Student: The target is a cupin domain protein from Planctomycetia, with this sequence: MQQNLFGNIPSSLPDELIETLASGDKVRVERIVSQGHHSAEDFWYDQEEAEWVLLLKGNARLVFQDPAEAVELQPGDYVLIAAHRKHRVDWTAPDTQTIWLAVFFRESTDD

The starting minibinder is: RRYEVTERYSRTGNPRYYIPGVSTEAQNLINRAASRGSDELIRELKEQDFSSDADVIRWVRRFARRARREAQQ

Predicted complex (target, then binder):
Amino acid sequence: MQQNLFGNIPSSLPDELIETLASGDKVRVERIVSQGHHSAEDFWYDQEEAEWVLLLKGNARLVFQDPAEAVELQPGDYVLIAAHRKHRVDWTAPDTQTIWLAVFFRESTDD
Amino acid sequence: RRYEVTERYSRTGNPRYYIPGVSTEAQNLINRAASRGSDELIRELKEQDFSSDADVIRWVRRFARRARREAQQ
Repeated sequence: MQQNLFGNIPSSLPDELIETLASGDKVRVERIVSQGHHSAEDFWYDQEEAEWVLLLKGNARLVFQDPAEAVELQPGDYVLIAAHRKHRVDWTAPDTQTIWLAVFFRESTDD
Repeated sequence: RRYEVTERYSRTGNPRYYIPGVSTEAQNLINRAASRGSDELIRELKEQDFSSDADVIRWVRRFARRARREAQQ
């Protein structure tokens, strides 16, 4: 069955829309849609999984700790976020929908 | 059996709601409804006594239609 990442998106988004597209024991694939949503200034997200995230449409900025880094993203840009690397969504374009494809995975330690 | 609602936080620091053990379809419907819903949605969701994945999907679809209508007013 064929589906499209740019379809079936509500016009009003009070918060990011996050939907699982596929999952396995060590991997999860999500579509994320933002429209002006961002993290609070003092909020830092810490996640168990490594994350490979691609921006497909729109524009965004991510901010990282240790080392401190700001990354501006345009369509086609991707970032590999190591597990436990603290980060936040600093900005997403308010005038358009920003569509992300995120792949979360657990890194093998013994294989 | 009873499906229990779990609260987690997203990368923007906002709450997300999960029911462990439901299908991806049901979970996506919950997230879509919650993104348009209110504290009342969460209260009602936690009060449900779901016994199957199909029960979750049916309830969420009804709630999603109601939540969308309220958001347009």

Tutor: All the structures and outcomes we discuss are computed predictions, not laboratory measurements.

Student: Is the binder's Arg8→Tyr variant predicted to improve on the starting design?

Tutor: Yes, it is an improvement and becomes the current lead. Arg8, on the binder's first strand, has no stable contact, whereas tyrosine rests against target Arg28 and hydrogen-bonds to target Glu30. Binder Tyr9 also gains a backbone hydrogen bond to target Tyr45. These gains seem to outweigh a few contacts lost elsewhere.

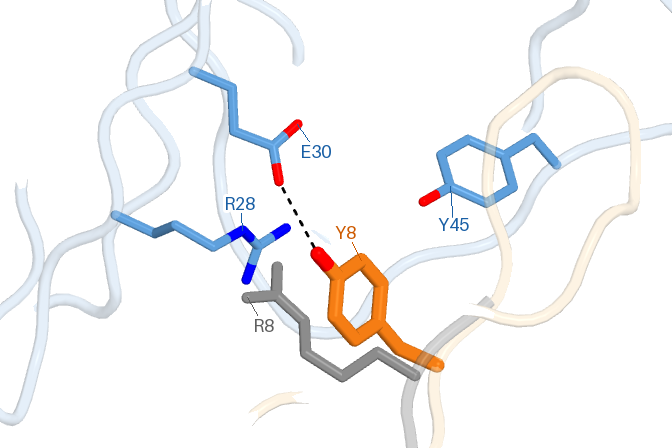
Arg8→Tyr near target Arg28, Glu30 and Tyr45, with the old side chain gray, the new one orange and target residues blue. Only one of the repeated predictions is pictured each time, with dashes for its possible hydrogen bonds; the text follows the consensus of the predictions, so the two can differ.

Student: Is Ser10→Val deleterious to predicted binding?

Tutor: Yes, severely, leaving no reliable binding pose. Ser10, on the binder's first strand, only grazes target Ile18, Phe43 and Tyr45, so its contacts explain little. There may be no room for a branched side chain.

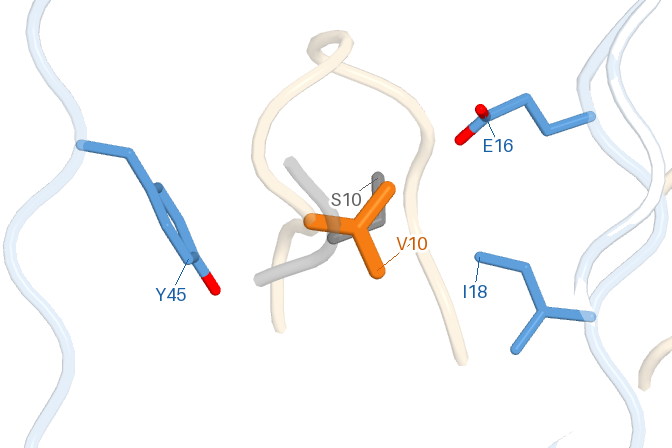
Ser10→Val beside target Glu16, Ile18 and Tyr45.

Student: Does Arg11→Val + Thr12→His favour or disfavour binding?

Tutor: It strongly disfavours predicted binding, and no dependable pose emerges. In the binder's loop, Arg11 forms a salt bridge with target Glu16 and lies against target Ile32, Tyr45, Val89 and Trp100, while binder Thr12 hydrogen-bonds to target Asp15. Valine lacks arginine's reach and charge, though either change could be responsible.

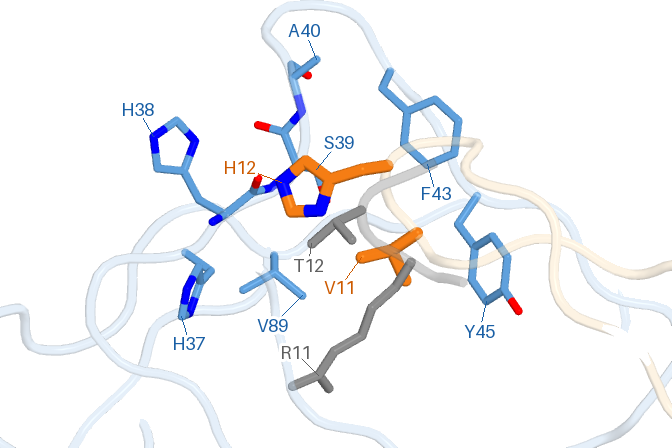
Arg11→Val + Thr12→His among target His38, Ser39, Tyr45 and Val89.

Student: Does Arg11→Ile + Thr12→Arg compromise recognition of the target?

Tutor: Yes, predicted recognition suffers badly, and the binder cannot be placed with confidence. Isoleucine is hydrophobic but cannot pair with target Glu16, and an arginine one position along apparently fails to compensate.

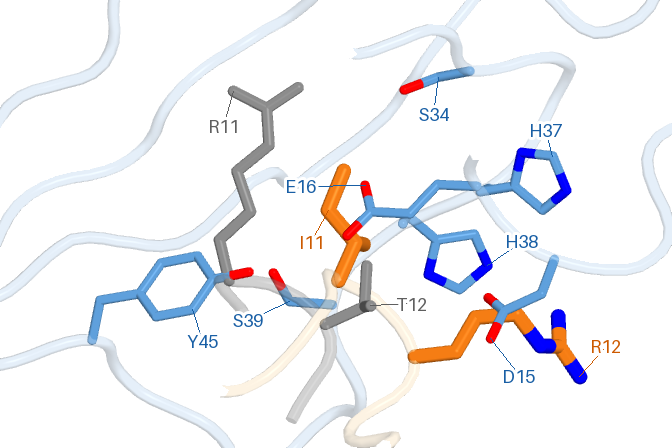
Arg11→Ile + Thr12→Arg near target Asp15, Glu16, His38 and Tyr45.

Student: How would you characterise the effect of Thr24→Val + Ser35→Ala?

Tutor: Unfavourable: predicted binding suffers. Both sit on the binder's first helix. Valine packs against target Thr20, which threonine only brushes, and position 35 has no steady contact either way. The contacts do not explain the decline.

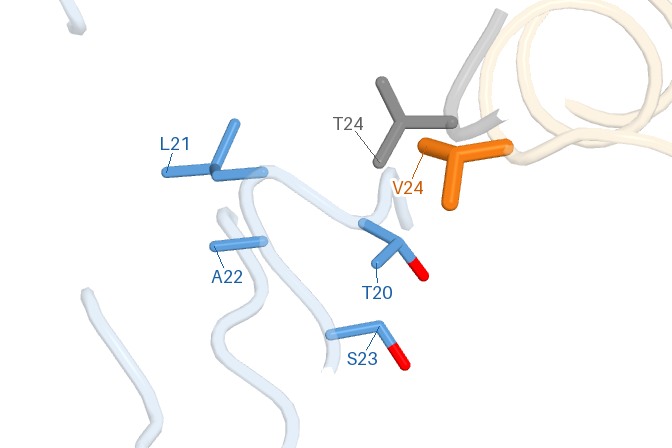
Thr24→Val beside target Thr20, Leu21, Ala22 and Ser23.

Student: Is Arg11→Val + Arg16→Met predicted to improve on the current lead?

Tutor: No, it is a large step backward, with no trustworthy pose. Besides the loop arginine, it removes Arg16 on the binder's second strand, which touches target Ile18 and hydrogen-bonds to its backbone. The two effects cannot be separated.

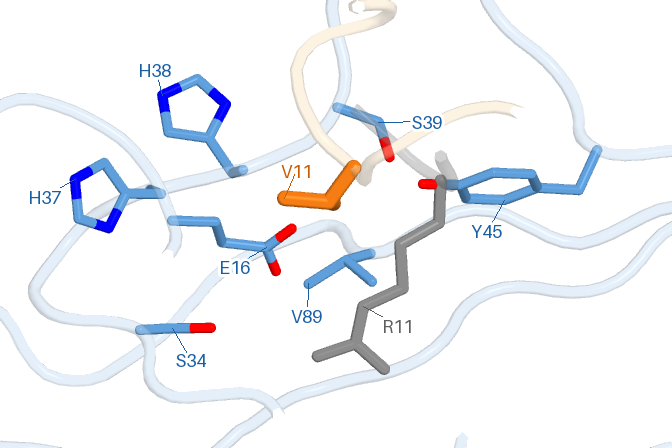
Arg11→Val near target Glu16, Ser39, Tyr45 and Val89.

Student: Is Thr12→Leu + Tyr18→Glu deleterious to binding?

Tutor: No, it is predicted to be advantageous, and both changes enter the current lead. Leucine gives up threonine's hydrogen bond to target Asp15 but nestles against target Glu16, His37, His38, Ser39 and Val89, with a backbone hydrogen bond to target Ala40. Binder position 18 goes from faint contact to none that persists.

The pose shifts: binder Tyr8 loses its contacts and Tyr9 its hydrogen bond, while binder Arg16 gains a salt bridge with target Asp15 and a hydrogen bond to the backbone of target Glu16. Fuller loop packing plausibly helps, but either change may contribute.

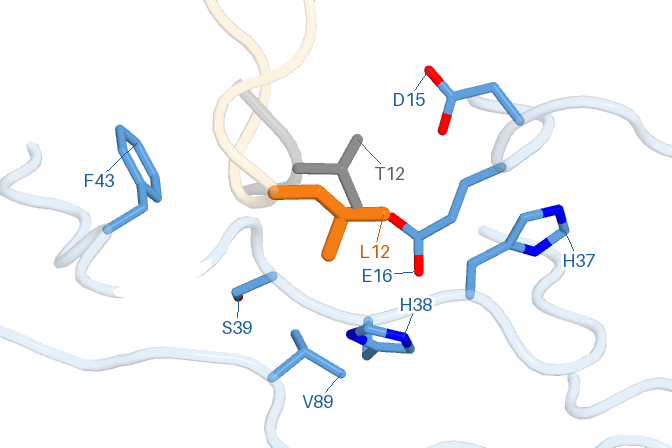
Thr12→Leu among target Asp15, Glu16, His37, His38, Ser39 and Val89.

Student: Does Leu12→Arg + Asn28→Ala favour or disfavour binding?

Tutor: It heavily disfavours modelled binding, and the pose becomes uncertain. A long, charged side chain may fit poorly where leucine sits. Meanwhile, Asn28 on the binder's first helix touches target Glu19 and hydrogen-bonds to the backbone of target Thr20, a bond alanine's side chain cannot make.

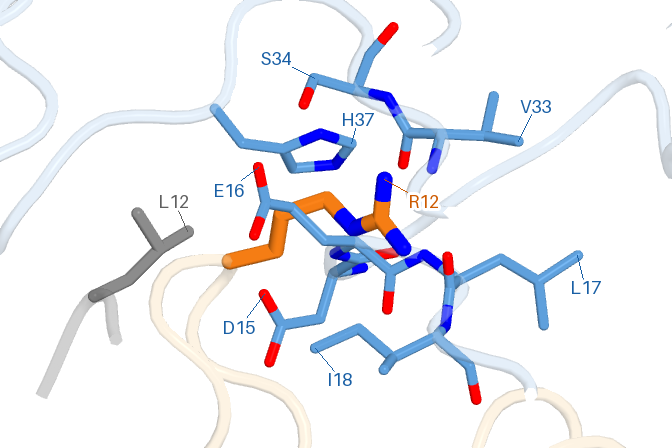
Leu12→Arg near target Asp15, Glu16, Ser34 and His37.

Student: Does Glu18→Asn compromise recognition?

Tutor: Yes, predicted recognition is compromised. Neither residue, on the binder's second strand, steadily touches the target. Yet binder Arg16 loses its bonds to target Asp15 and Glu16, and binder Asn31 loses a hydrogen bond to the backbone of target Ile18. Glutamate may act indirectly, perhaps by orienting nearby Arg16.

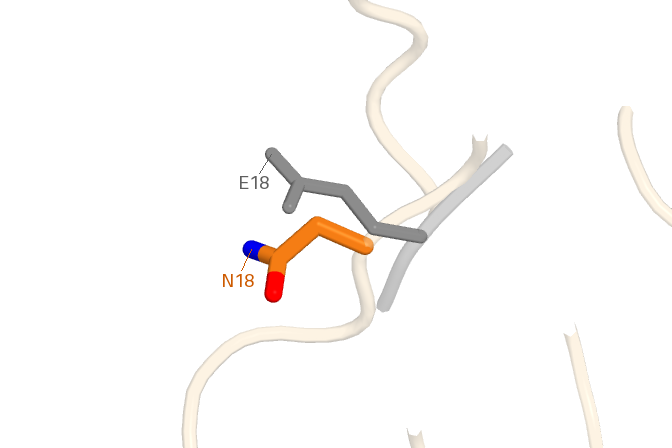
Glu18→Asn, with no target residue close enough to be drawn.

Student: Characterise the effect of Arg11→Lys + Leu12→Val.

Tutor: Very unfavourable: predicted binding drops sharply. Lysine keeps the charge but pairs with target Glu51 instead of Glu16, hydrogen-bonds to target Gln47 and His87, and leaves target Ile32 and Trp100. Valine loses leucine's contacts with target His37, Ser39 and Ala40. This suggests the loop needs particular shapes as well as charge and hydrophobicity.

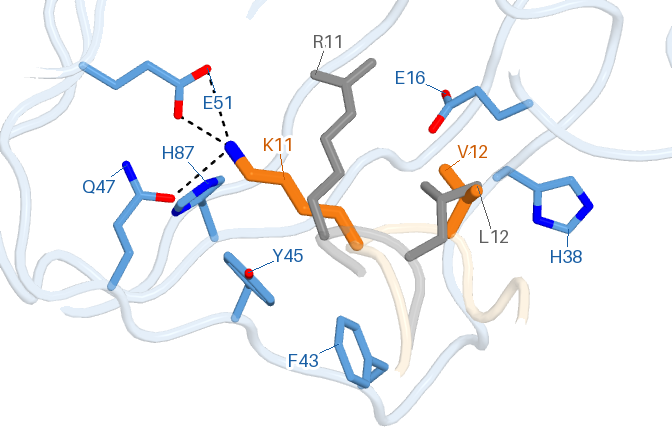
Arg11→Lys + Leu12→Val near target Glu16, Gln47, Glu51 and His87.

Student: Is Asn14→Glu + Arg32→Met expected to be an improvement?

Tutor: No, it is roughly equal, so the current lead stays. On the binder's second strand, glutamate loses asparagine's hydrogen bond to target Asp15. On the first helix, methionine gives up arginine's salt bridge with target Glu19 and hydrogen bond to target Asn8, but adds packing against target Pro10 and Leu17. It also removes a positive charge near target Arg31, so gains and losses may cancel.

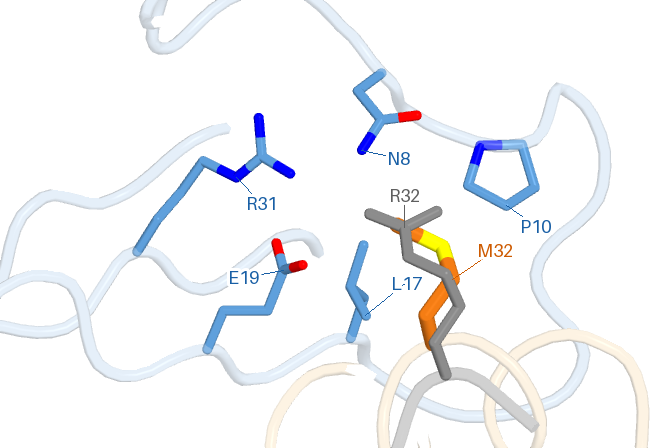
Arg32→Met among target Asn8, Pro10, Leu17, Glu19 and Arg31.

Student: Is Leu12→Phe + Asn28→Glu deleterious to predicted binding?

Tutor: Yes, markedly, and no convincing pose is found. The rigid ring may crowd leucine's spot by target His37 and His38, while the new glutamate could be repelled by target Glu19.

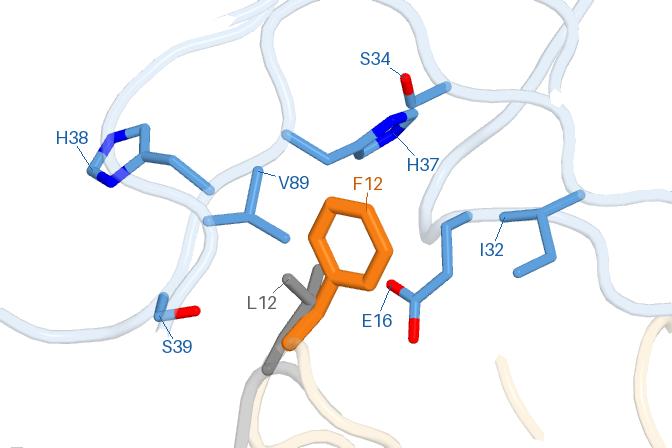
Leu12→Phe beside target Glu16, His37, His38 and Val89.

Student: Comment on whether Leu12→Asp + Ser35→Phe favours or disfavours binding.

Tutor: It greatly disfavours predicted binding, leaving the placement unresolved. Aspartate would replace leucine's packing with a negative charge beside target Glu16. Phenylalanine adds bulk where serine just grazes target Pro14, but its share of the loss is unknown.

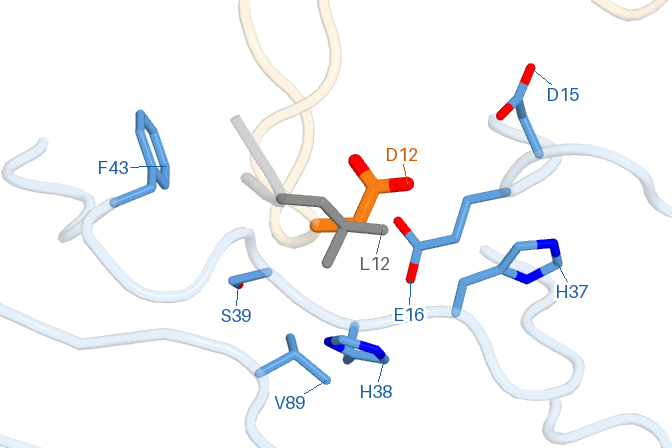
Leu12→Asp near target Asp15, Glu16, His38 and Val89.

Student: Does Arg11→Val + Ser35→Arg compromise recognition?

Tutor: Yes, computed recognition is far worse, without a reliable pose. Valine again cannot supply the salt bridge to target Glu16, which is the likelier cause, although an arginine near target Pro14 may also hurt.

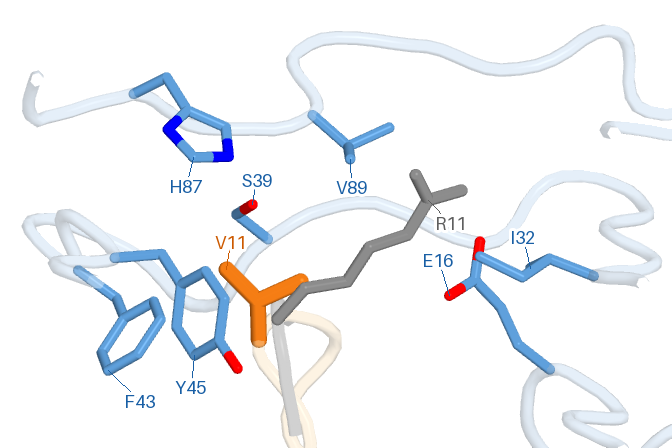
Arg11→Val among target Glu16, Ile32, Tyr45 and Val89.

Student: What is the effect of Arg11→Asn + Asn28→Gln?

Tutor: Highly unfavourable: predicted binding suffers, and the pose is in doubt. Asparagine is short and neutral, probably unable to span target Glu16 and Trp100 as arginine does. Glutamine keeps an amide at binder position 28, but its extra length may spoil the hydrogen bond to target Thr20.

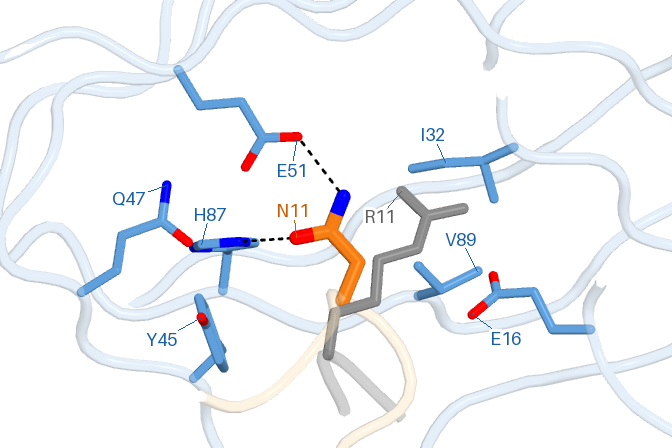
Arg11→Asn near target Glu16, Ile32, Tyr45 and Val89.

Student: Is Ser35→Leu + Arg58→Ala predicted to improve on the current lead?

Tutor: Yes, it is an improvement, and both changes carry forward. Where serine hardly reaches target Pro14, leucine packs against both Pro14 and Leu17. Position 58, on the binder's third helix, has no stable contact before or after. The added hydrophobic packing is the likelier explanation, though neither change appears alone.

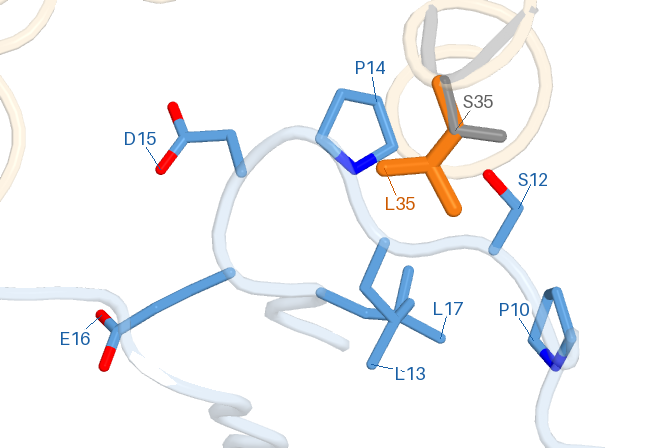
Ser35→Leu beside target Pro10, Pro14 and Leu17.

Student: Is Gly13→Leu deleterious to binding?

Tutor: Yes, the prediction is far worse and offers no credible pose. Gly13 starts the binder's second strand and only skims target Phe43. Leucine may collide there, or the turn may need backbone angles that suit glycine.

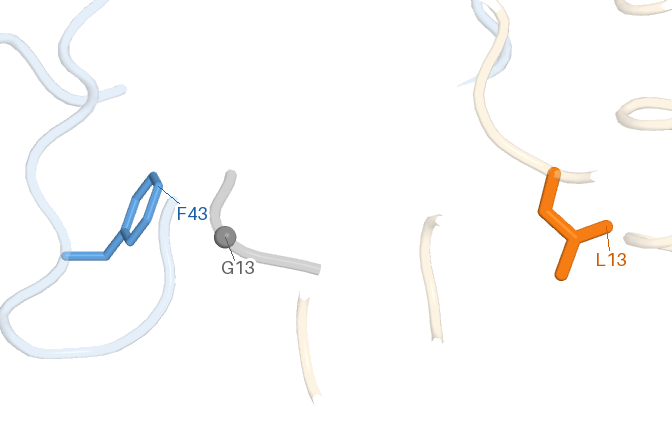
Gly13→Leu next to target Phe43.

Student: Does Asn28→Ser + Arg32→Ile favour or disfavour binding?

Tutor: It strongly disfavours predicted binding. Serine loses the hydrogen bond to target Thr20 and scarcely meets target Glu19. Isoleucine loses arginine's bonds to target Asn8 and Glu19 and its packing against target Pro10, only brushing target Leu17. Both replacements seem too short to bridge the gap.

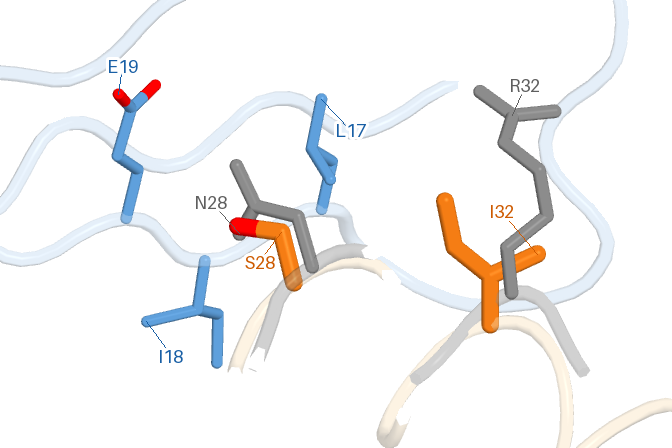
Asn28→Ser + Arg32→Ile near target Leu17, Ile18 and Glu19.

Student: Does Arg32→Ile + Leu35→Gly compromise recognition?

Tutor: Yes, predicted recognition is much poorer. Isoleucine makes only glancing contact with target Leu17 and Glu19, without the packing that the longer methionine offers. Glycine gives up leucine's hold on target Pro14 and Leu17 and may also loosen the helix.

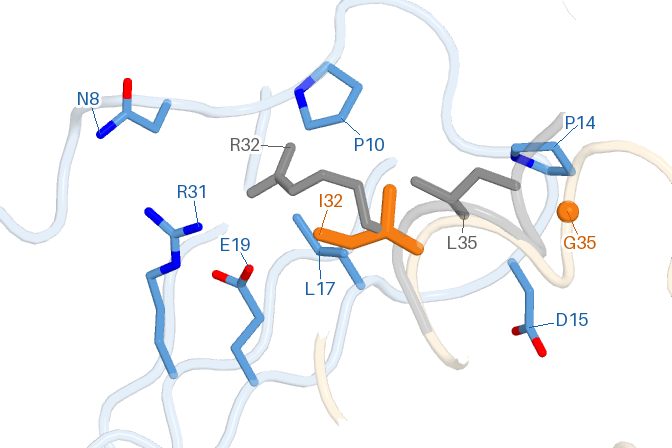
Arg32→Ile + Leu35→Gly near target Pro10, Pro14, Leu17 and Glu19.

Student: Which design is best overall?

Tutor: The one carrying Arg8→Tyr + Thr12→Leu + Tyr18→Glu + Ser35→Leu + Arg58→Ala. It is predicted to bind far better than the start, with a confidently modelled interface.

Its sequence is: RRYEVTEYYSRLGNPRYEIPGVSTEAQNLINRAALRGSDELIRELKEQDFSSDADVIAWVRRFARRARREAQQ

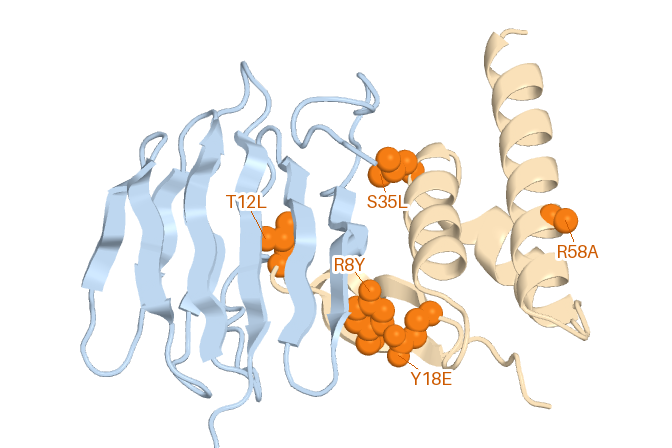
The final complex, with the target pale blue, the binder pale orange and side chains that differ from the start as orange spheres.

Student: What does this target want from a binder?

Tutor: The predictions favour two contact regions. In the binder's loop, they favour arginine at 11, pairing with target Glu16 and packing against target Ile32, Tyr45, Val89 and Trp100, and leucine at 12, against target His37 and His38. Nearby, the binder does best with small Ser10 and Gly13, and with Glu18, which may help its Arg16 reach target Asp15.

On the binder's first helix, they favour asparagine at 28 to bond to the backbone of target Thr20, a long side chain such as arginine or perhaps methionine at 32, and leucine at 35 to cover target Pro14 and Leu17.

They argue against adding bulk at binder positions 10 or 13, replacing Arg11 even with lysine, putting charged or aromatic residues at 12, and shortening the helix's side chains at 28, 32 and 35. Apart from 10 and 13, these warnings rest on paired changes, so each residue's share is an inference.